A lone tryptophan sits on the strands of small ribosomal subunit protein bS6 from Desulfuromonas, at the site addressed here by a 125-residue nanobody. All structures are computed, and every outcome reflects a prediction of the interface, not a measured affinity.

Target: MRTYETIYIVHPEIVGDGYQAIVEKFKGILEGLKANVLKVDEWGTRKLAYPVKKQGRGTYVLMAYEAAADVIAELERRMRINENVIKFQTVLLENGYQETVPAAGETEGAEDVEEEVEDNE

Starting nanobody: QVQLVESGGGSVQAGGSLRLSCAASGSIFSFNVMGWFRQAPGKEREGVAALMIYFGPIYYADSVKGRFTVSLDNAKNTVYLQMNSLKPEDTALYYCAARKSYGRDFLKESSYAYWGQGTQVTVSA

Predicted complex (target, then binder):
Amino acid sequence: MRTYETIYIVHPEIVGDGYQAIVEKFKGILEGLKANVLKVDEWGTRKLAYPVKKQGRGTYVLMAYEAAADVIAELERRMRINENVIKFQTVLLENGYQETVPAAGETEGAEDVEEEVEDNE
Amino acid sequence: QVQLVESGGGSVQAGGSLRLSCAASGSIFSFNVMGWFRQAPGKEREGVAALMIYFGPIYYADSVKGRFTVSLDNAKNTVYLQMNSLKPEDTALYYCAARKSYGRDFLKESSYAYWGQGTQVTVSA
């Protein structure tokens, strides 16, 4: 069992129940593969630094979990085929999960977001 | 062991520009988040900007938004901090830092495990 983080971006048009279904789907895939889900951290919709699959925005989700190495291949395979996931990346945390807190950026502009005033996705 | 080395510091007049570089002795792709920090004389070190290696810039401090841009050059294994419209209050020792975790806390120095030795930036009035 090793500690991993997977961050993925959901297509910005997927909102509400559809978005929640995607978050629960990938958490459930990890749980069904006997991974220990430590955290599911939803960062919300953000402007992308460059277009991804023709999208200038996306909704970020971070999962932290403990799993056997073969779990990663299956998780990423399922993400790769999901049309609503536009990008994902997994990292191995060789020194295990440290309790990092999402306290940074309480009021900081994590995104440069002037264009988002019209955004409803 | 990967080492981070900053370069590109120097002296410039207010309104000028500088570009800082942060190179890794190994692969920058050993990390997932890179941050730029600065420490002015007599002050605590503060976060300036952060970049996710595979996702691009993610945070800027309010004091530098619109003036500073962080970027990655994959071919040169190097992260840059482009500093435009420099002000005397930007005078500081600038550090790059790195970590493997994606977590938050992008501008908190305690969330970074790997640090360079710093490069001096001096902005004259």

Numbering is sequential along each chain, not by an antibody scheme. Initially, the binder's CDR2 lies against target Ile7, Ile9 and Tyr60, while CDR3 reaches target Glu5, Asp41 and the tryptophan, Trp43. All substitutions are in the binder, and each variant is compared with the baseline, the best design so far.

The first variant, p.Asp105Gly with p.Glu109Pro in CDR3, is predicted to bind more tightly than the start. Position 105 only grazes the target before and after, and 109 makes no lasting contact. The pose shifts, and binder Tyr102 gains a hydrogen bond to target Gln89. Shedding negative charge near the target's acidic tail may help. Both substitutions enter the baseline.

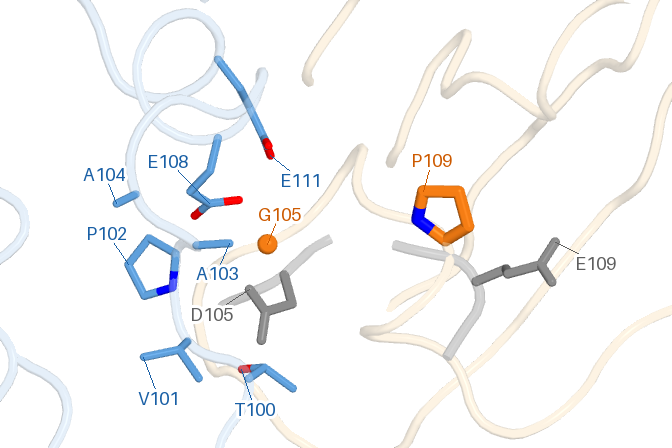
p.Asp105Gly and p.Glu109Pro near target Thr100, Val101 and Glu108, with old side chains gray, new ones orange and target residues blue. Throughout, dashed lines are the polar contacts of just the one model drawn; a bond that most other predictions lack is treated as absent in the text.

With p.Tyr59Thr in CDR2 and p.Arg104Gly and p.Leu107Gln in CDR3, the modelled target is engaged less well than by the baseline. Binder Arg104 pairs with target Asp41 and lies against Trp43; glycine does neither. Thr59 gives up the tyrosine's contact with target Glu111, while position 107 stays clear of the target. The baseline stands.

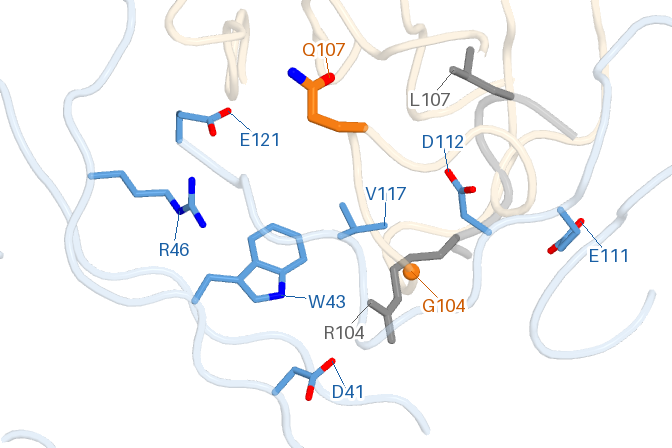
p.Arg104Gly and p.Leu107Gln with target Asp41, Trp43 and Arg46.

For p.Gly56Ile, p.Lys100Trp and p.Tyr102His, the prediction is sharply reduced binding. No reliable pose emerges, so the new contacts are unknown. In the baseline, binder Tyr102 covers target Ile7, Leu62 and Val91, a hydrophobic patch that histidine may fill poorly. Added bulk at 56 and 100, which previously only brush the target, could also interfere.

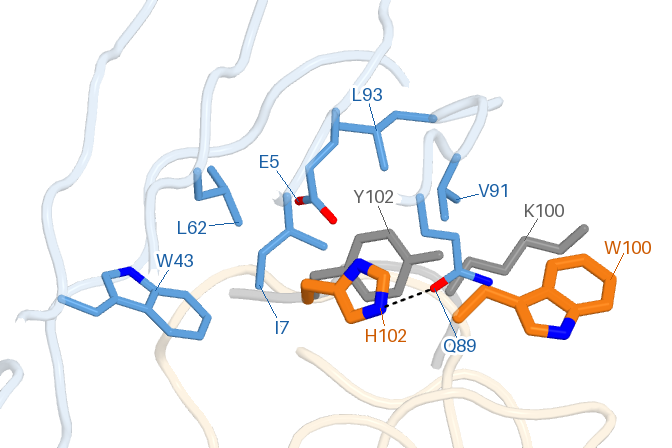
p.Tyr102His and p.Lys100Trp with target Glu5, Ile7, Gln89 and Val91.

The variant carrying p.Pro57Asp, p.Ile58Thr and p.Lys108Arg shows much better predicted binding. In CDR2, proline merely rests on target Tyr60, whereas Asp57 also hydrogen-bonds to it and forms a salt bridge with target Arg46. Thr58 makes little contact. In CDR3, Arg108 keeps the lysine's bond to the backbone of target Val101 and adds one to Pro102. These polar pairings plausibly underlie the gain, and this design becomes the baseline.

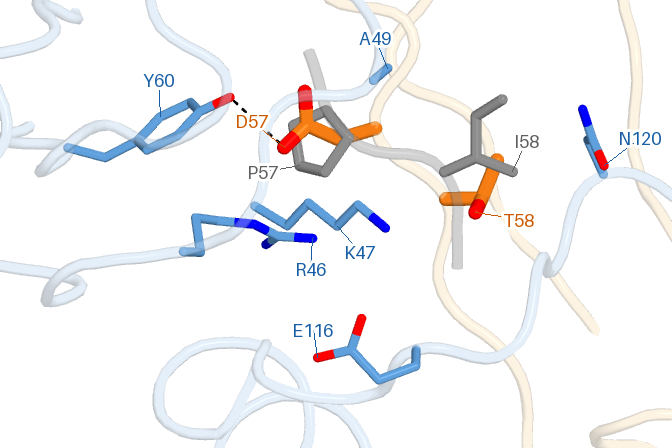
p.Pro57Asp and p.Ile58Thr with target Arg46, Ala49 and Tyr60.

The computed affinity conferred by p.Tyr102Lys, p.Arg108Phe and p.Ser111Gly falls far short of the baseline's. Binder Lys102 preserves hydrogen bonds to target Glu5 and Gln89 but loses the ring's packing on Ile7 and Val91. Phe108 has no side-chain donor for the target backbone, and position 111 remains peripheral. The baseline is kept.

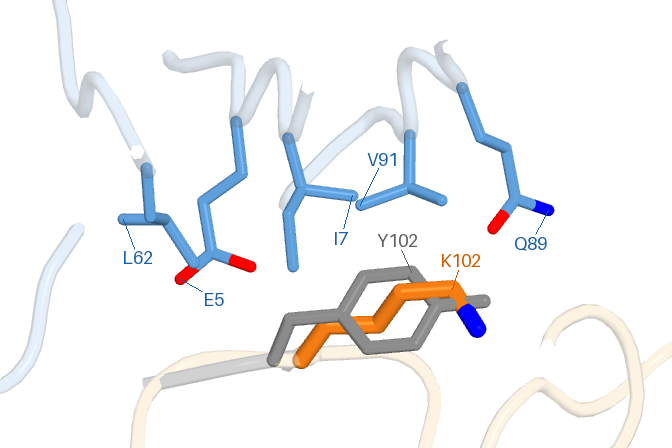
p.Tyr102Lys with target Glu5, Ile7, Gln89 and Val91.

Predicted binding of the p.Gly103Tyr, p.Arg104Glu and p.Ser111Thr variant is severely impaired. Binder Glu104 places a negative charge beside target Asp41, probably turning attraction into repulsion. Tyr103 finds new packing on target Lys39, Leu62 and Tyr97, but the pose moves and binder Tyr54 loses its backbone bond to target Tyr50. Thr111, like serine, only skims target Thr100.

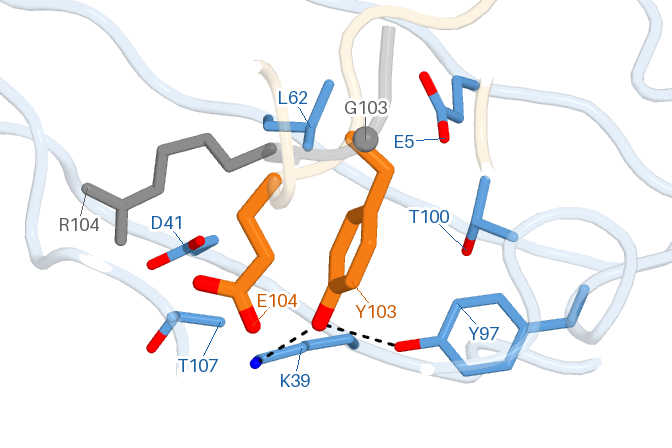
p.Arg104Glu and p.Gly103Tyr with target Lys39, Asp41, Leu62 and Tyr97.

Combining p.Gly56Ser, p.Ser101Met and p.Gly105Arg is expected to give a far looser binder. Ser56 gains contact with target Tyr50, but Met101 trades the serine's hydrogen bond to target Glu5 for packing on Leu93. Arg105 leans on target Pro102 and lacks the glycine's backbone bond to Glu106. The added packing apparently does not repay the lost bonds.

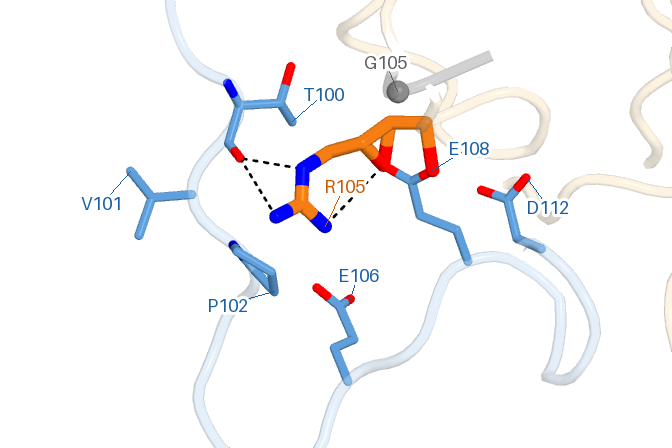
p.Gly105Arg with target Pro102, Glu106 and Glu108.

With p.Arg104Gly, p.Arg108Lys and p.Ser111Asp in place, modelled engagement is worse than the baseline's. The salt bridge to target Asp41 disappears again, and Asp111 scarcely reaches the target. Lys108 holds no stable contact, although lysine bonded to the target backbone in an earlier design, so its behaviour seems to depend on the surrounding loop and pose.

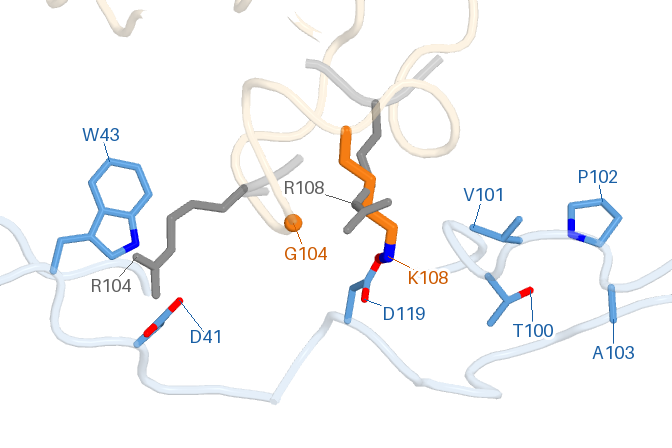
p.Arg104Gly and p.Arg108Lys with target Asp41, Trp43, Val101 and Pro102.

Together, p.Phe29Ser and p.Asn32Ser in CDR1 and p.Ser111Thr in CDR3 are predicted to enhance binding. Position 29 stays off the target, and 32 remains at the fringe of target Val91. Thr111 now packs against target Thr100, perhaps through its extra methyl group, and binder Tyr54 settles against target Lys87. These small changes explain the result only partly. All three substitutions are carried forward.

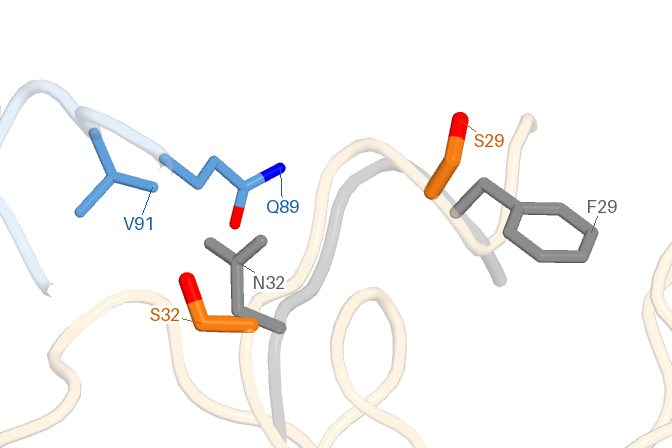
p.Asn32Ser and p.Phe29Ser with target Gln89 and Val91.

The p.Ser32Ala, p.Phe55Tyr and p.Arg108Leu variant shows poorer computed binding. Binder Tyr55 retains the phenylalanine's packing and adds hydrogen bonds to the backbone of target Ile7 and Gln89. Ala32 gives up only a faint contact. Leu108 touches target Pro102 and Thr107 but cannot replace the arginine's bond to Val101, one possible source of the loss. The baseline remains.

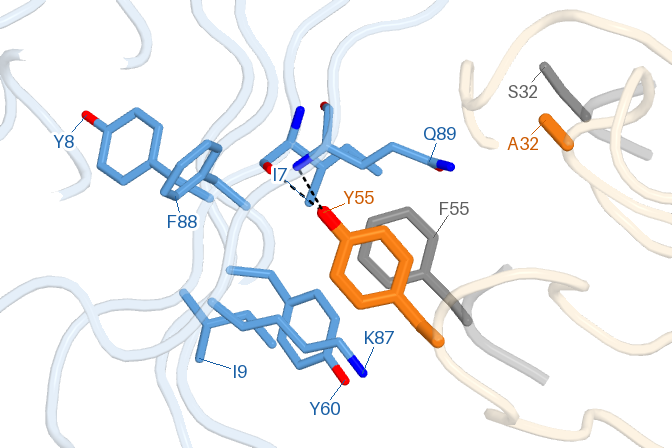
p.Phe55Tyr and p.Ser32Ala with target Ile7, Ile9, Tyr60 and Gln89.

With p.Asp57Pro and p.Tyr102Leu, expected affinity trails the baseline's by a wide margin. Binder Asp57, which in this baseline no longer bridges to target Arg46, still hydrogen-bonds to Tyr60; proline cannot. Leu102 covers target Ile7, Leu62 and Val91 but forfeits the bond to Gln89. Hydrophobic contact alone thus appears insufficient at one or both positions.

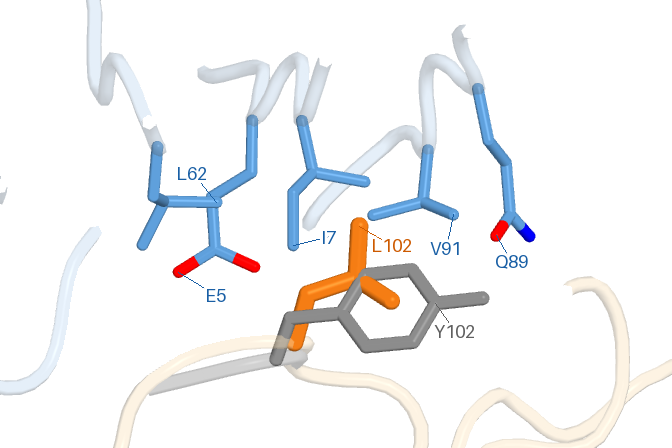
p.Tyr102Leu with target Ile7, Leu62, Gln89 and Val91.

For p.Met52Tyr, p.Tyr102Asp and p.Arg104Leu, modelled binding is greatly impaired, and the complex cannot be placed with confidence. In the baseline, binder Met52 and Arg104 both lie against target Trp43. Leucine cannot pair with target Asp41, and Asp102 would bring a negative charge to a hydrophobic patch beside target Glu5. Any of the substitutions could contribute.

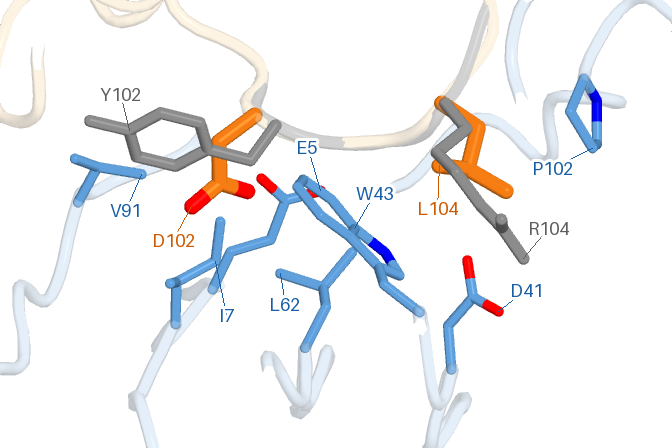
p.Arg104Leu and p.Tyr102Asp, overlaid on the baseline pose, with target Glu5, Ile7, Asp41 and Trp43.

The variant with p.Gly56Ala, p.Lys100Arg and p.Gly105Val is predicted to be a looser binder than the baseline. Ala56 picks up target Tyr50, but Arg100, despite its charge, loses the lysine's salt bridge to target Glu94. Val105 packs against the target's tail, while the backbone bonds from binder residues 105 to 107 to target Glu106 vanish. Glycine may permit a loop shape that branched valine resists.

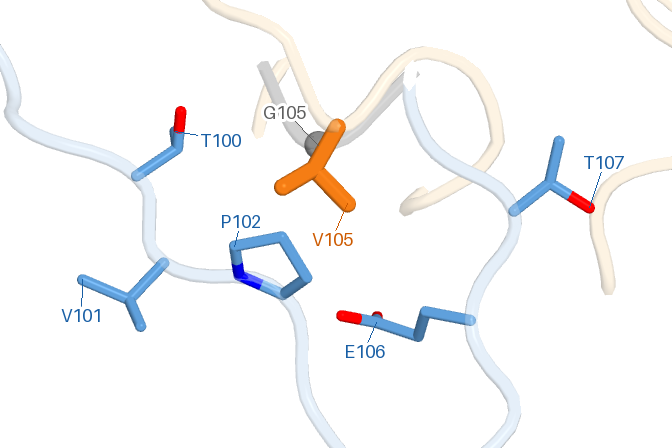
p.Gly105Val with target Thr100, Pro102 and Glu106.

With p.Phe55Tyr and p.Asp57Gly, both in CDR2, the target is predicted to be engaged far less well. Binder Tyr55 still packs on target Ile7 and Ile9, this time without backbone hydrogen bonds. Gly57 loses both the bond to target Tyr60 and the packing against it. That loss is the more evident explanation, though a cost from the tyrosine is not excluded.

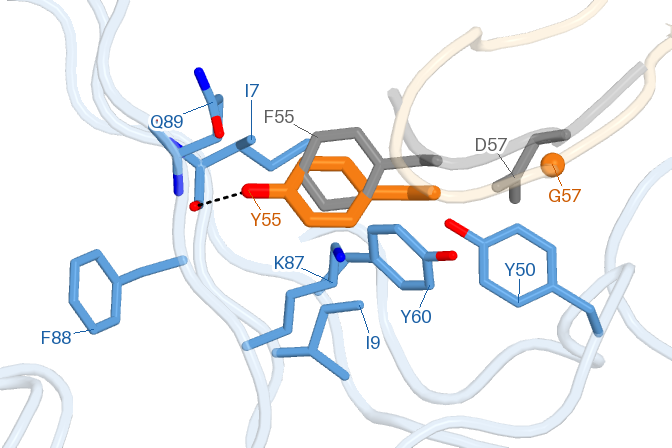
p.Phe55Tyr and p.Asp57Gly with target Ile7, Ile9 and Tyr60.

Introducing p.Asp57Met, p.Phe106Tyr and p.Arg108Tyr reduces predicted binding. Binder Met57 leaves target Tyr60 for Lys47, Leu48 and Ala49. Tyr108 packs along the target's tail without the arginine's bond to Val101. In the shifted pose, binder Tyr106 only grazes target Trp43, and Arg104 also slips off that ring. The variant is not retained.

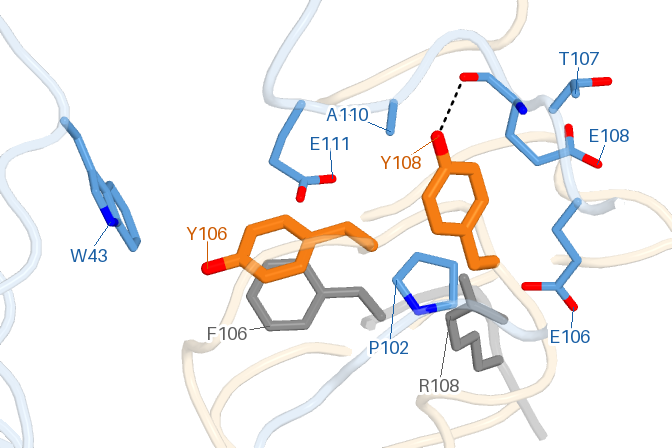
p.Arg108Tyr and p.Phe106Tyr with target Trp43, Pro102 and Glu106.

The best design overall carries p.Phe29Ser, p.Asn32Ser, p.Pro57Asp, p.Ile58Thr, p.Asp105Gly, p.Lys108Arg, p.Glu109Pro and p.Ser111Thr. Its predicted binding is far better than the start's, and its interface is modelled with confidence.

Final nanobody: QVQLVESGGGSVQAGGSLRLSCAASGSISSFSVMGWFRQAPGKEREGVAALMIYFGDTYYADSVKGRFTVSLDNAKNTVYLQMNSLKPEDTALYYCAARKSYGRGFLRPSTYAYWGQGTQVTVSA

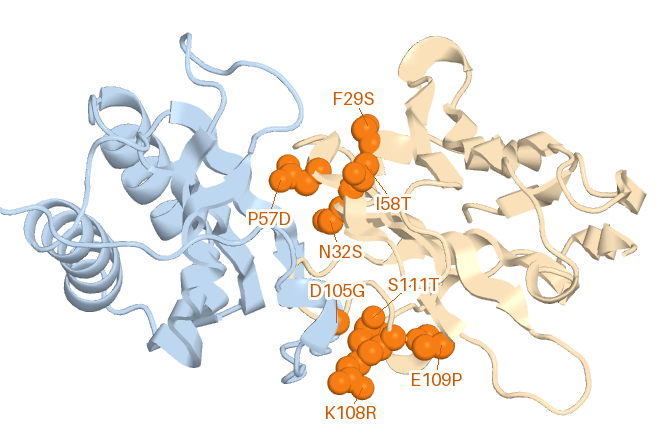
The final complex, with the target pale blue, the binder pale orange and side chains that differ from the start as orange spheres.

Because substitutions were always combined, preferences at individual positions are inferences. The predictions favor a binder that covers the target's hydrophobic strand face while satisfying the polar groups around it. Binder Met52, Arg104 and Phe106 surround target Trp43, and Phe55 covers target Ile7 and Ile9. Binder position 102 suits tyrosine, which both packs on target Ile7 and Val91 and bonds to Gln89. Among the polar partners, binder Asp57 serves target Tyr60, Lys100 serves Glu94, Ser101 serves Glu5, and Arg104 serves Asp41. Along the target's tail, the models favor binder Gly105, Arg108 as a donor to the target backbone, and possibly Thr111.

The predictions disfavor removing or reversing the binder's charge at 104, replacing Tyr102, enlarging Gly56 or Gly105, and trading the hydrogen bonds at 57, 101 or 108 for nonpolar contact alone.